The target is a 2Fe-2S ferredoxin-type domain-containing protein from Bacteroidota.

Target sequence: MRLRSINFAPYMAKITFQFEEKNRESMEVKMFDGESILDVALAHDIHLNHNCGGVCGCSTCHVYIEQGEDFLPEMSDREEEYVDRARDPKYNSRLACQCRLSGGGDLLVIVPDQSGIIGH

Starting minibinder: ENYDVPKMSAKEANEFVDNIIKMMKFSPEVASEERKELFTLLRKAKRVIREGGIYYFITKKGIVPFDANRHQ

A model of the two together, with the target as the first chain:
């Protein structure tokens, strides 16, 4: 029986960023439990627009979740409203600021082409 | 025909919606709006039942029909 209060290293998952932008290599980085996809992208200098600073008030931090949606919180009604305003929304569209890792699993995320996205 | 929505992958869900849109043959602008409506319905559904060209989205709030034979 495992007891200690730090019975885990912080949950770590692997997040892979792929890019719609041509000739952009994918990036694989560590993501800790409680971080959002936006937090990780910014920490690794991945350009991802984010007018709202993580409070779900815009649609500019739009990404596609290709793998690992089960490890992210269910989309709230507020997120659903704003994601519908994103460029080229798909079934697996999410707002990166709302996608906080909640328990262990690897993520595969596609960053949409950021050219032509104007932060309003 | 019955679809168990929670068991769909992202690829399957996108293909499901795209196949419906293809049948409807709308203009790109109208198709874009219909795709958004279908994504919203599919995210809320636990099951979809197809009967001919009509898709019944079984959601927590009720059953929402979507007629893919519509020409608008």
């Amino acid at each position: 029986m495992r007891l200690r209060s730090i019975n885990f290293a912080p949950y770590m998952a692997k997040i892979t960023f792929q890019f719609e932008e041509k000739n952009r290599e994918s990036m694989e980085v560590k993501m800790f439990d409680g971080e959002s996809i936006l937090d990780v992208a910014l920490a690794h200098d991945i350009h991802l627009n984010h007018n709202c600073g993580g409070v779900c008030g815009c649609s500019t931090c739009h990404v596609y979740i290709e793998q690992g949606e089960d490890f992210l919180p269910e989309m709230s009604d507020r997120e659903e409203e704003y994601v519908d305003r994103a460029r080229d929304p798909k079934y697996n569209s999410r707002l990166a600021c709302q996608c906080r890792l909640s328990g262990g699993g690897d993520l595969l995320v596609i960053v949409p082409d950021q050219s032509g996205i104007i932060g309003h | 025909e019955n679809y168990d929505v929670p068991k769909m992958s992202a690829k399957e869900a996108n293909e499901f919606v795209d196949n419906i849109i293809k049948m409807m043959k709308f203009s790109p602008e109208v198709a874009s709006e219909e795709r958004k409506e279908l994504f919203t319905l599919l995210r809320k559904a636990k099951r979809v039942i197809r009967e001919g060209g009509i898709y019944y989205f079984i959601t927590k709030k009720g059953i929402v029909p979507f007629d893919a034979n519509r020409h608008q």

All structures and effects on binding described here are a prediction model's estimates, plausible but unmeasured.

The first design changes alanine 10 to proline in the binder's first helix and threonine 40 to lysine in its second. The alanine rests against the target's Asn92, while the threonine only grazes its Glu80. The pair scores above the start and becomes the reference. Pro10 touches target Glu66 as well as Asn92, and Lys40 lies along target Glu80 and forms a salt bridge with Asp84. Either the broader packing or the charge pairing could explain the gain.

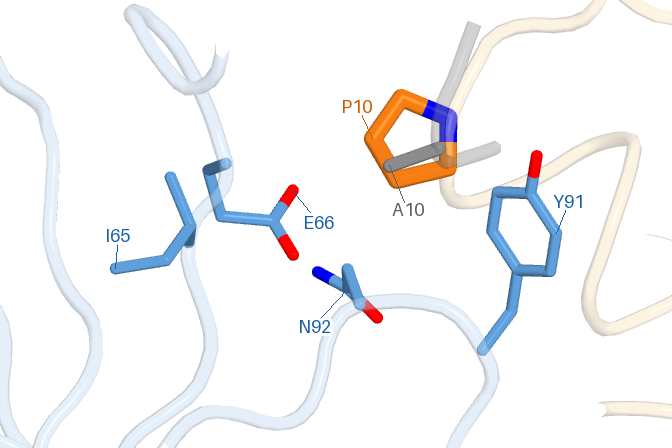
Alanine 10 to proline, with the old side chain in gray, the new in orange, and target Ile65, Glu66, Tyr91 and Asn92 in blue. Here and below, any dashes link polar atoms that lie close in one sampled model; a bond that most other predictions lack is treated as absent in the text.

Returning proline 10 to alanine, beside target Glu66 and Asn92, is combined with phenylalanine 39 to aspartate, which replaces a second-helix ring lying against target Lys90 and Tyr91. The calculation strongly disfavors this design and cannot place it reliably. Since the starting binder docks with Ala10, suspicion falls on exchanging an aromatic surface for a small, charged group.

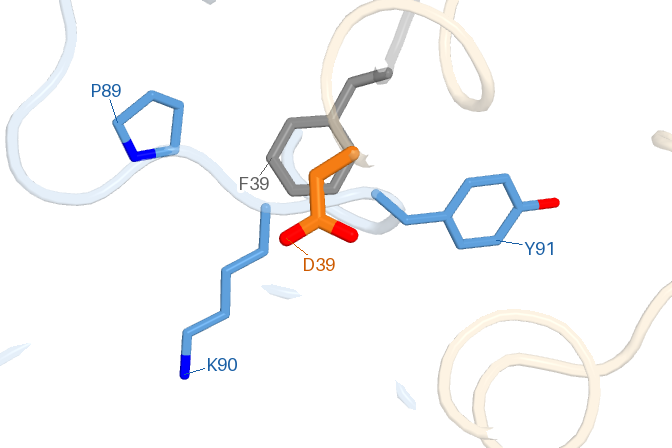
Phenylalanine 39 to aspartate, beside target Pro89, Lys90 and Tyr91.

Two neighbors in the second helix change together, arginine 43 to leucine and lysine 44 to alanine. Both original residues form salt bridges with target Glu80; the arginine also presses against Met75 and Tyr91 and hydrogen-bonds to the backbone of Lys90 and Tyr91. The design scores far below the reference, and its placement is uncertain. Neither new side chain can supply those polar bonds, a likely cause of the drop.

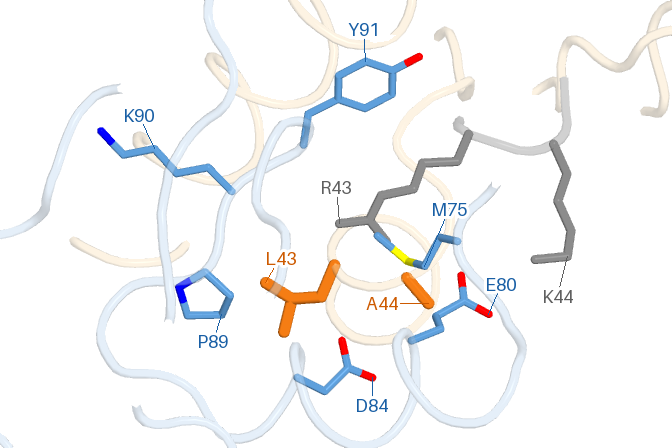
Arginine 43 to leucine and lysine 44 to alanine, overlaid on the reference pose near target Met75, Glu80, Lys90 and Tyr91.

Another design changes alanine 13 to lysine and arginine 35 to lysine. The alanine, in the first helix, touches target Tyr91; the arginine, in the second, pairs with target Asp88 and hydrogen-bonds to the Pro89 backbone. The result is heavily disfavored. Binder Lys13 touches Tyr91 and hydrogen-bonds to it, but Lys35 finds no lasting partner. A long, charged chain may fit poorly at position 13, or the lost contacts at 35 may go uncompensated.

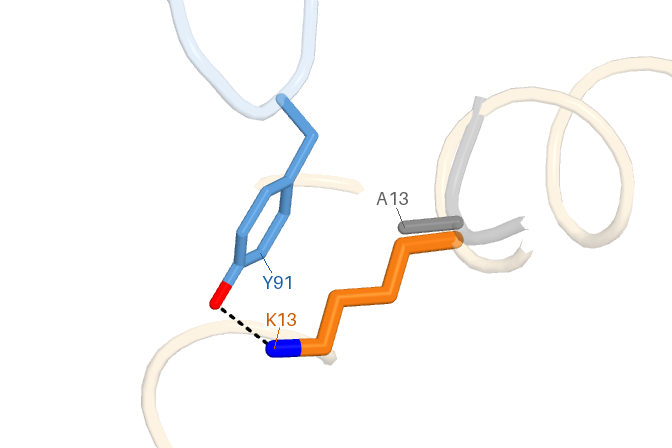
Alanine 13 to lysine, next to target Tyr91.

Changing lysine 40 to asparagine and arginine 43 to tryptophan involves both the binder's salt bridge to target Asp84 and its hydrogen bonds to the Lys90 and Tyr91 backbone. This design scores well below the reference, with no dependable binding geometry. Asparagine lacks the charge to complement the acidic target helix, and a rigid indole probably cannot mimic arginine's array of hydrogen-bond donors.

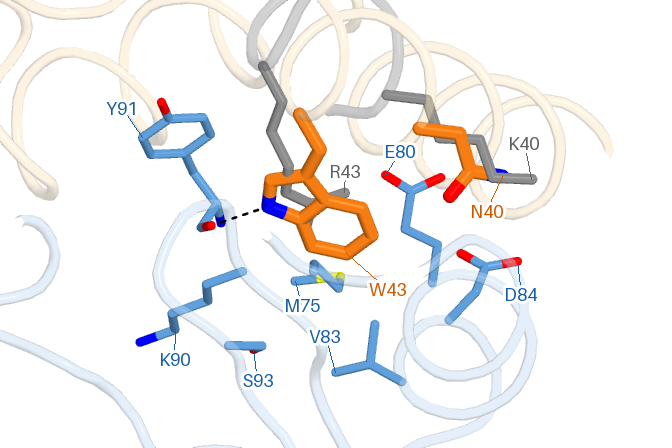
Lysine 40 to asparagine and arginine 43 to tryptophan, among target Met75, Glu80, Asp84, Lys90 and Tyr91.

Proline 10 to aspartate, at the contact with target Glu66 and Asn92, comes with arginine 43 to phenylalanine, at the contact with target Met75, Glu80, Lys90 and Tyr91. The calculation disfavors the pair by a wide margin and leaves the complex unresolved. The aspartate may be repelled by Glu66, while the phenyl ring has no hydrogen bonds to offer the target backbone.

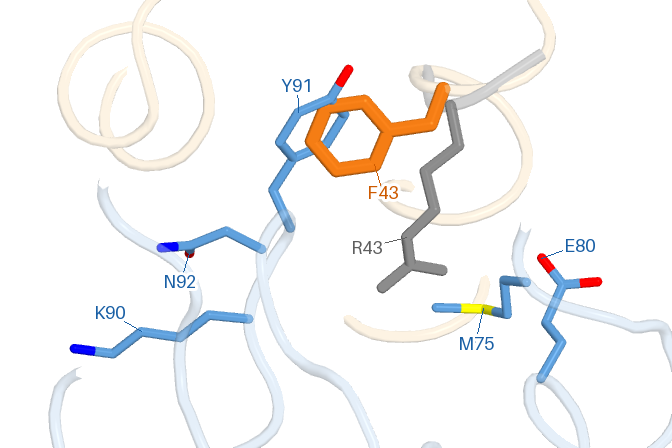
Arginine 43 to phenylalanine, overlaid on the reference pose with target Met75, Glu80, Lys90, Tyr91 and Asn92.

The changes alanine 13 to phenylalanine and arginine 43 to methionine replace two binder residues that both touch target Tyr91. The design scores far below the reference, and no trustworthy arrangement emerges. Methionine keeps a long, flexible chain but lacks arginine's charged tip, which again points to the polar bonds, although crowding by the new ring at position 13 could also contribute.

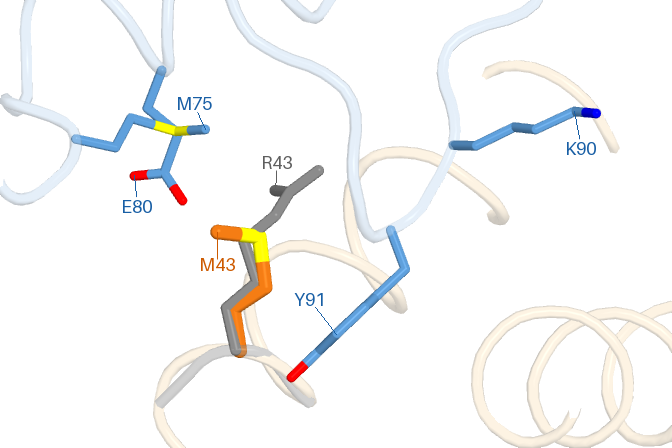
Arginine 43 to methionine, superimposed on the reference pose near target Met75, Glu80, Lys90 and Tyr91.

Next come proline 10 to asparagine and phenylalanine 39 to tyrosine. The proline meets target Glu66 and Asn92, and the phenylalanine meets Lys90 and Tyr91. The combination is strongly disfavored. Yet binder Asn10 hydrogen-bonds to target Glu66 and the Ile65 backbone while still touching Asn92, and Tyr39 keeps the ring's contacts. Binder Arg35 loses its bond to target Pro89, but the contacts do not readily explain so large a drop.

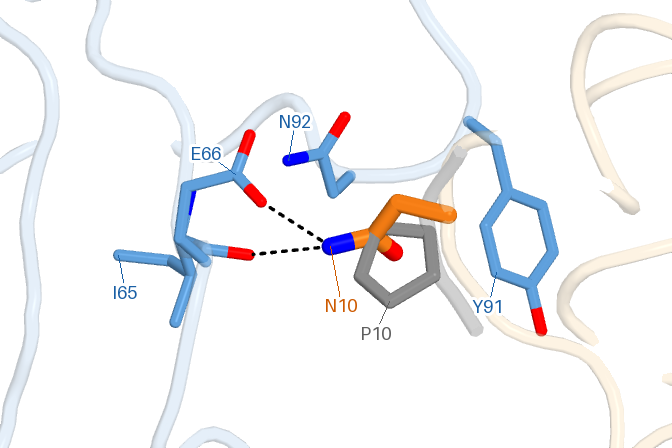
Proline 10 to asparagine, with target Ile65, Glu66, Tyr91 and Asn92.

Valine 5 to isoleucine alters a binder loop residue that brushes target Tyr91, and proline 10 to glutamine accompanies it beside target Glu66 and Asn92. This design scores below the reference. Ile5 makes no stable contact, while Gln10 lies against target Lys90, Tyr91 and Asn92 and bonds to the backbone of the latter two. The binder shifts: its Lys7 pairs with target Asp70 and its Met8 engages Tyr91, but its Asn14 and Arg35 lose their hydrogen bonds to the target loop. The new contacts apparently do not repay that loss.

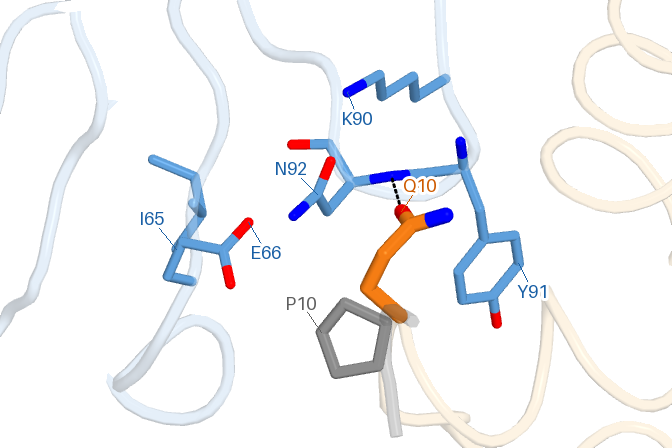
Proline 10 to glutamine, near target Glu66, Lys90, Tyr91 and Asn92.

A single change, phenylalanine 39 to asparagine, replaces the ring that meets target Lys90 and Tyr91. The calculation sharply disfavors it and finds no convincing placement. Here the effect belongs to position 39 alone. Because asparagine is neutral, the likely problem is the loss of a broad nonpolar surface, which would apply to the earlier aspartate too.

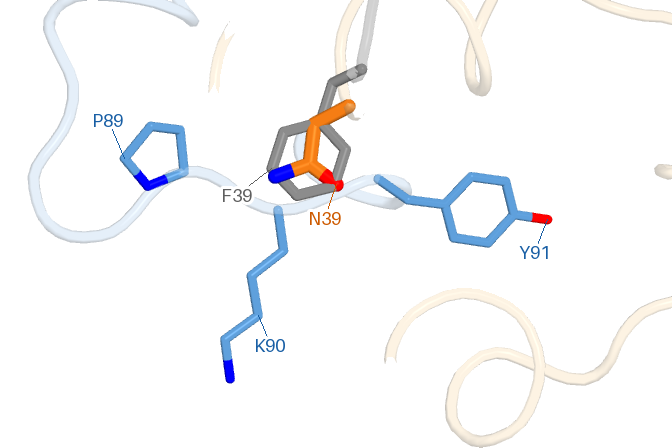
Phenylalanine 39 to asparagine, facing target Pro89, Lys90 and Tyr91.

Proline 10 to lysine, next to target Glu66 and Asn92, is paired with lysine 36 to asparagine. The original lysine, in the second helix, runs along target Asp84 and Pro89 and hydrogen-bonds to the Asp84 backbone. The design scores far below the reference and has no well-defined docking position. A short polar residue at 36 may sacrifice the packing of lysine's hydrocarbon stem, though removing the proline could matter as much.

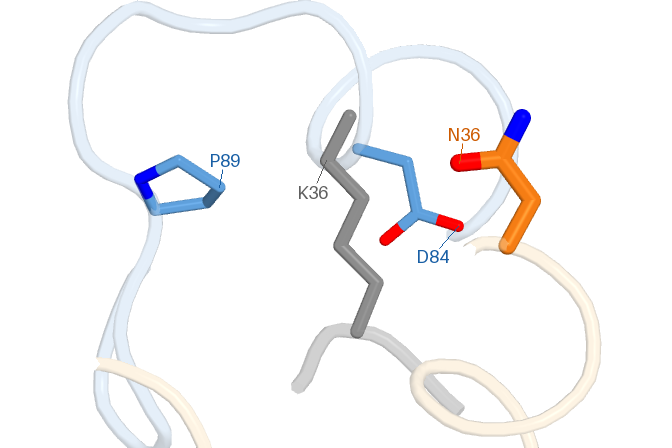
Lysine 36 to asparagine, overlaid on the reference pose beside target Asp84 and Pro89.

Arginine 35 to glutamate reverses the charge of the binder residue that pairs with target Asp88 and bonds to the Pro89 backbone. On its own, this change is strongly disfavored, leaving the binder without a reliable orientation. A carboxylate near Asp88 plausibly turns attraction into repulsion, so the result need not mean that arginine itself is required.

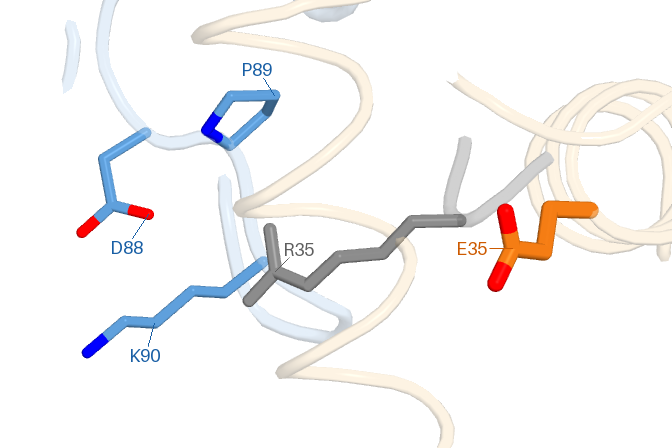
Arginine 35 to glutamate, superimposed on the reference pose with target Asp88, Pro89 and Lys90.

Lysine 36 to leucine, also made alone, revisits the residue that lies against target Asp84 and Pro89 and bonds to the Asp84 backbone. The design scores above the reference and replaces it. Leu36 keeps both packing partners without the hydrogen bond. Elsewhere, binder Asn14 gains contact with target Tyr91, and binder Arg43 loses its salt bridge to Glu80. Position 36 seems to call mainly for nonpolar surface, which leucine supplies without the cost of drawing a charge out of water.

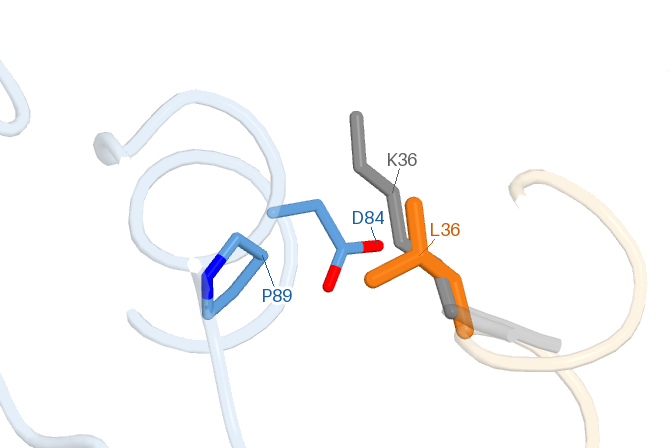
Lysine 36 to leucine, against target Asp84 and Pro89.

With Leu36 in place, phenylalanine 39 to tyrosine and lysine 40 to arginine alter the ring on target Lys90 and Tyr91 and the positive charge beside target Glu80 and Asp84. The design scores about level with the reference, which is retained. Both new residues reproduce the old contacts, although binder Asn14 loses its packing on Tyr91 and Arg35 its bond to target Pro89. Preserving ring and charge appears sufficient, which hints that Asn10 was the greater burden in the earlier design containing Tyr39.

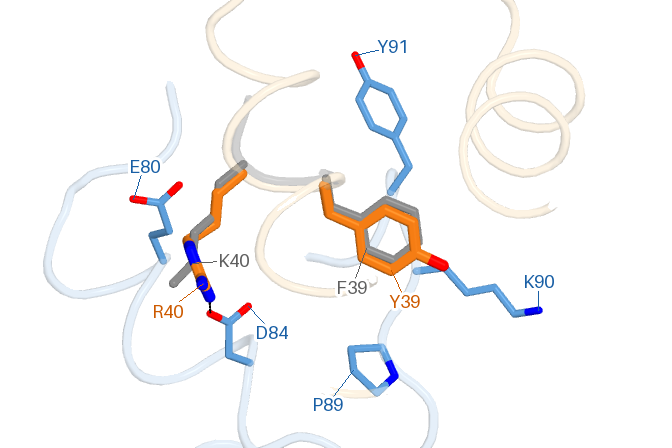
Phenylalanine 39 to tyrosine and lysine 40 to arginine, with target Glu80, Asp84, Lys90 and Tyr91.

Farther along the second helix, leucine 42 to lysine is combined with lysine 44 to histidine. The leucine sits against target Tyr91, whereas the original lysine only skims Glu80 in this reference. The calculation heavily disfavors the design and settles on no credible complex. Putting a charge into the nonpolar surroundings of Tyr91 is the likelier cause, though the two changes are not separated.

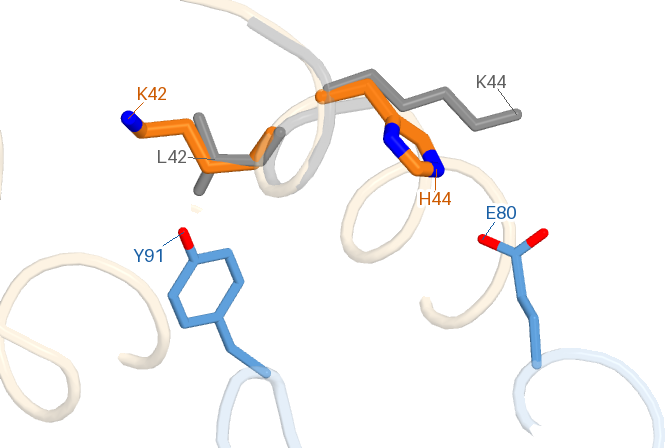
Leucine 42 to lysine and lysine 44 to histidine, overlaid on the reference pose near target Glu80 and Tyr91.

Phenylalanine 39 to serine and leucine 42 to methionine change two binder neighbors of target Tyr91, the first of which also touches Lys90. The pair scores far below the reference. Met42 still meets Tyr91, but Ser39 scarcely reaches either of the ring's partners. Binder Lys40 and Arg43 gain contacts with target Asp84, while Lys40 loses its packing on Glu80, Asn14 its packing on Tyr91, and Arg35 its bond to Pro89. As with the other small residues at 39, the missing ring is the probable explanation.

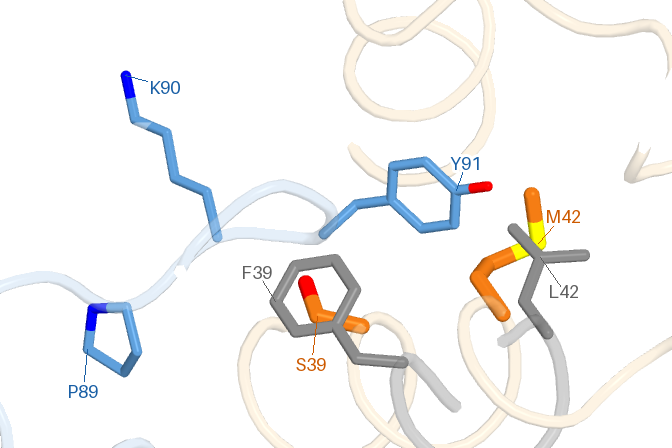
Phenylalanine 39 to serine and leucine 42 to methionine, beside target Pro89, Lys90 and Tyr91.

Serine 32 to histidine and arginine 35 to methionine both fall in the second helix. The serine has no persistent target contact, and the arginine in this reference hydrogen-bonds to the backbone of target Pro89. The calculation favors the design, which becomes the reference. His32 now rests against Pro89, while Met35 touches it only lightly. Packing a ring against proline may outweigh the lost hydrogen bond, and methionine avoids glutamate's negative charge, but neither change can be credited alone.

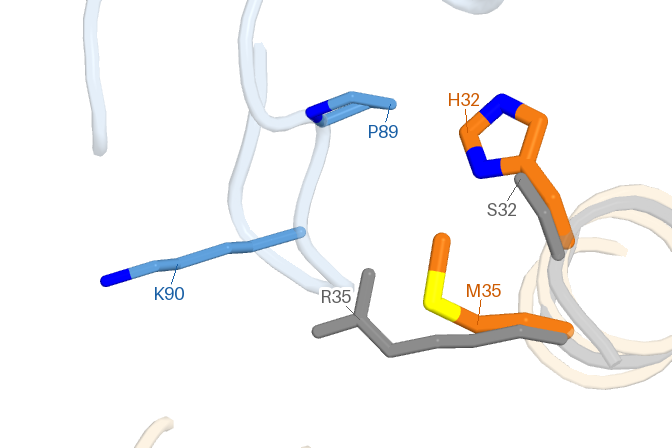
Serine 32 to histidine and arginine 35 to methionine, near target Pro89 and Lys90.

This design is the best of the series. It carries Pro10, His32, Met35, Leu36 and Lys40, scores far above the start, and has a confidently predicted interface.

Final minibinder: ENYDVPKMSPKEANEFVDNIIKMMKFSPEVAHEEMLELFKLLRKAKRVIREGGIYYFITKKGIVPFDANRHQ

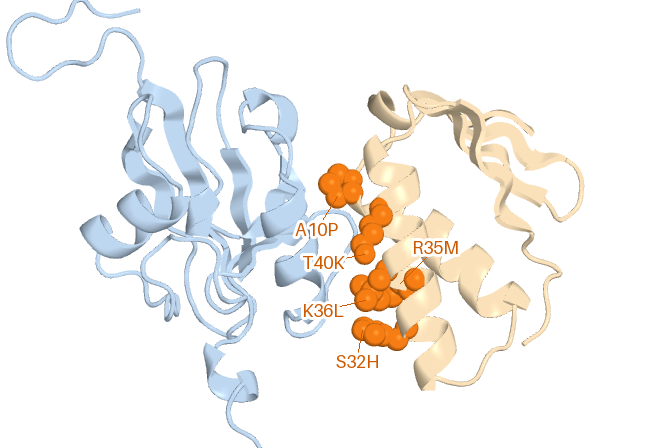
The whole final complex, with the target in pale blue, the binder in pale orange, and side chains that differ from the start as orange spheres.

The predictions favor a binder that surrounds Tyr91 in the target loop running from Pro89 to Asn92. Binder position 39 needs an aromatic ring, with phenylalanine retained and tyrosine apparently tolerated. Beside it, the favored designs have a nonpolar residue at 42 and a small one at 13, while Asn14 and Arg43 hydrogen-bond to the loop's backbone. Every design lacking Arg43 is strongly disfavored, although each also carries a second change.

Around this center, the predictions favor proline at binder position 10 against target Glu66 and Asn92, leucine at 36 against Asp84 and Pro89, and histidine at 32 together with methionine at 35 near Pro89. Positive side chains at 40 and 44 complement the target's Asp84 and Glu80. The clearest things to avoid are a small polar residue at 39 and a negative charge at 35; paired changes also caution against a charge at 42, bulk at 13 and polar replacements at 10. Extra hydrogen bonds alone are a poor guide to predicted affinity for this target.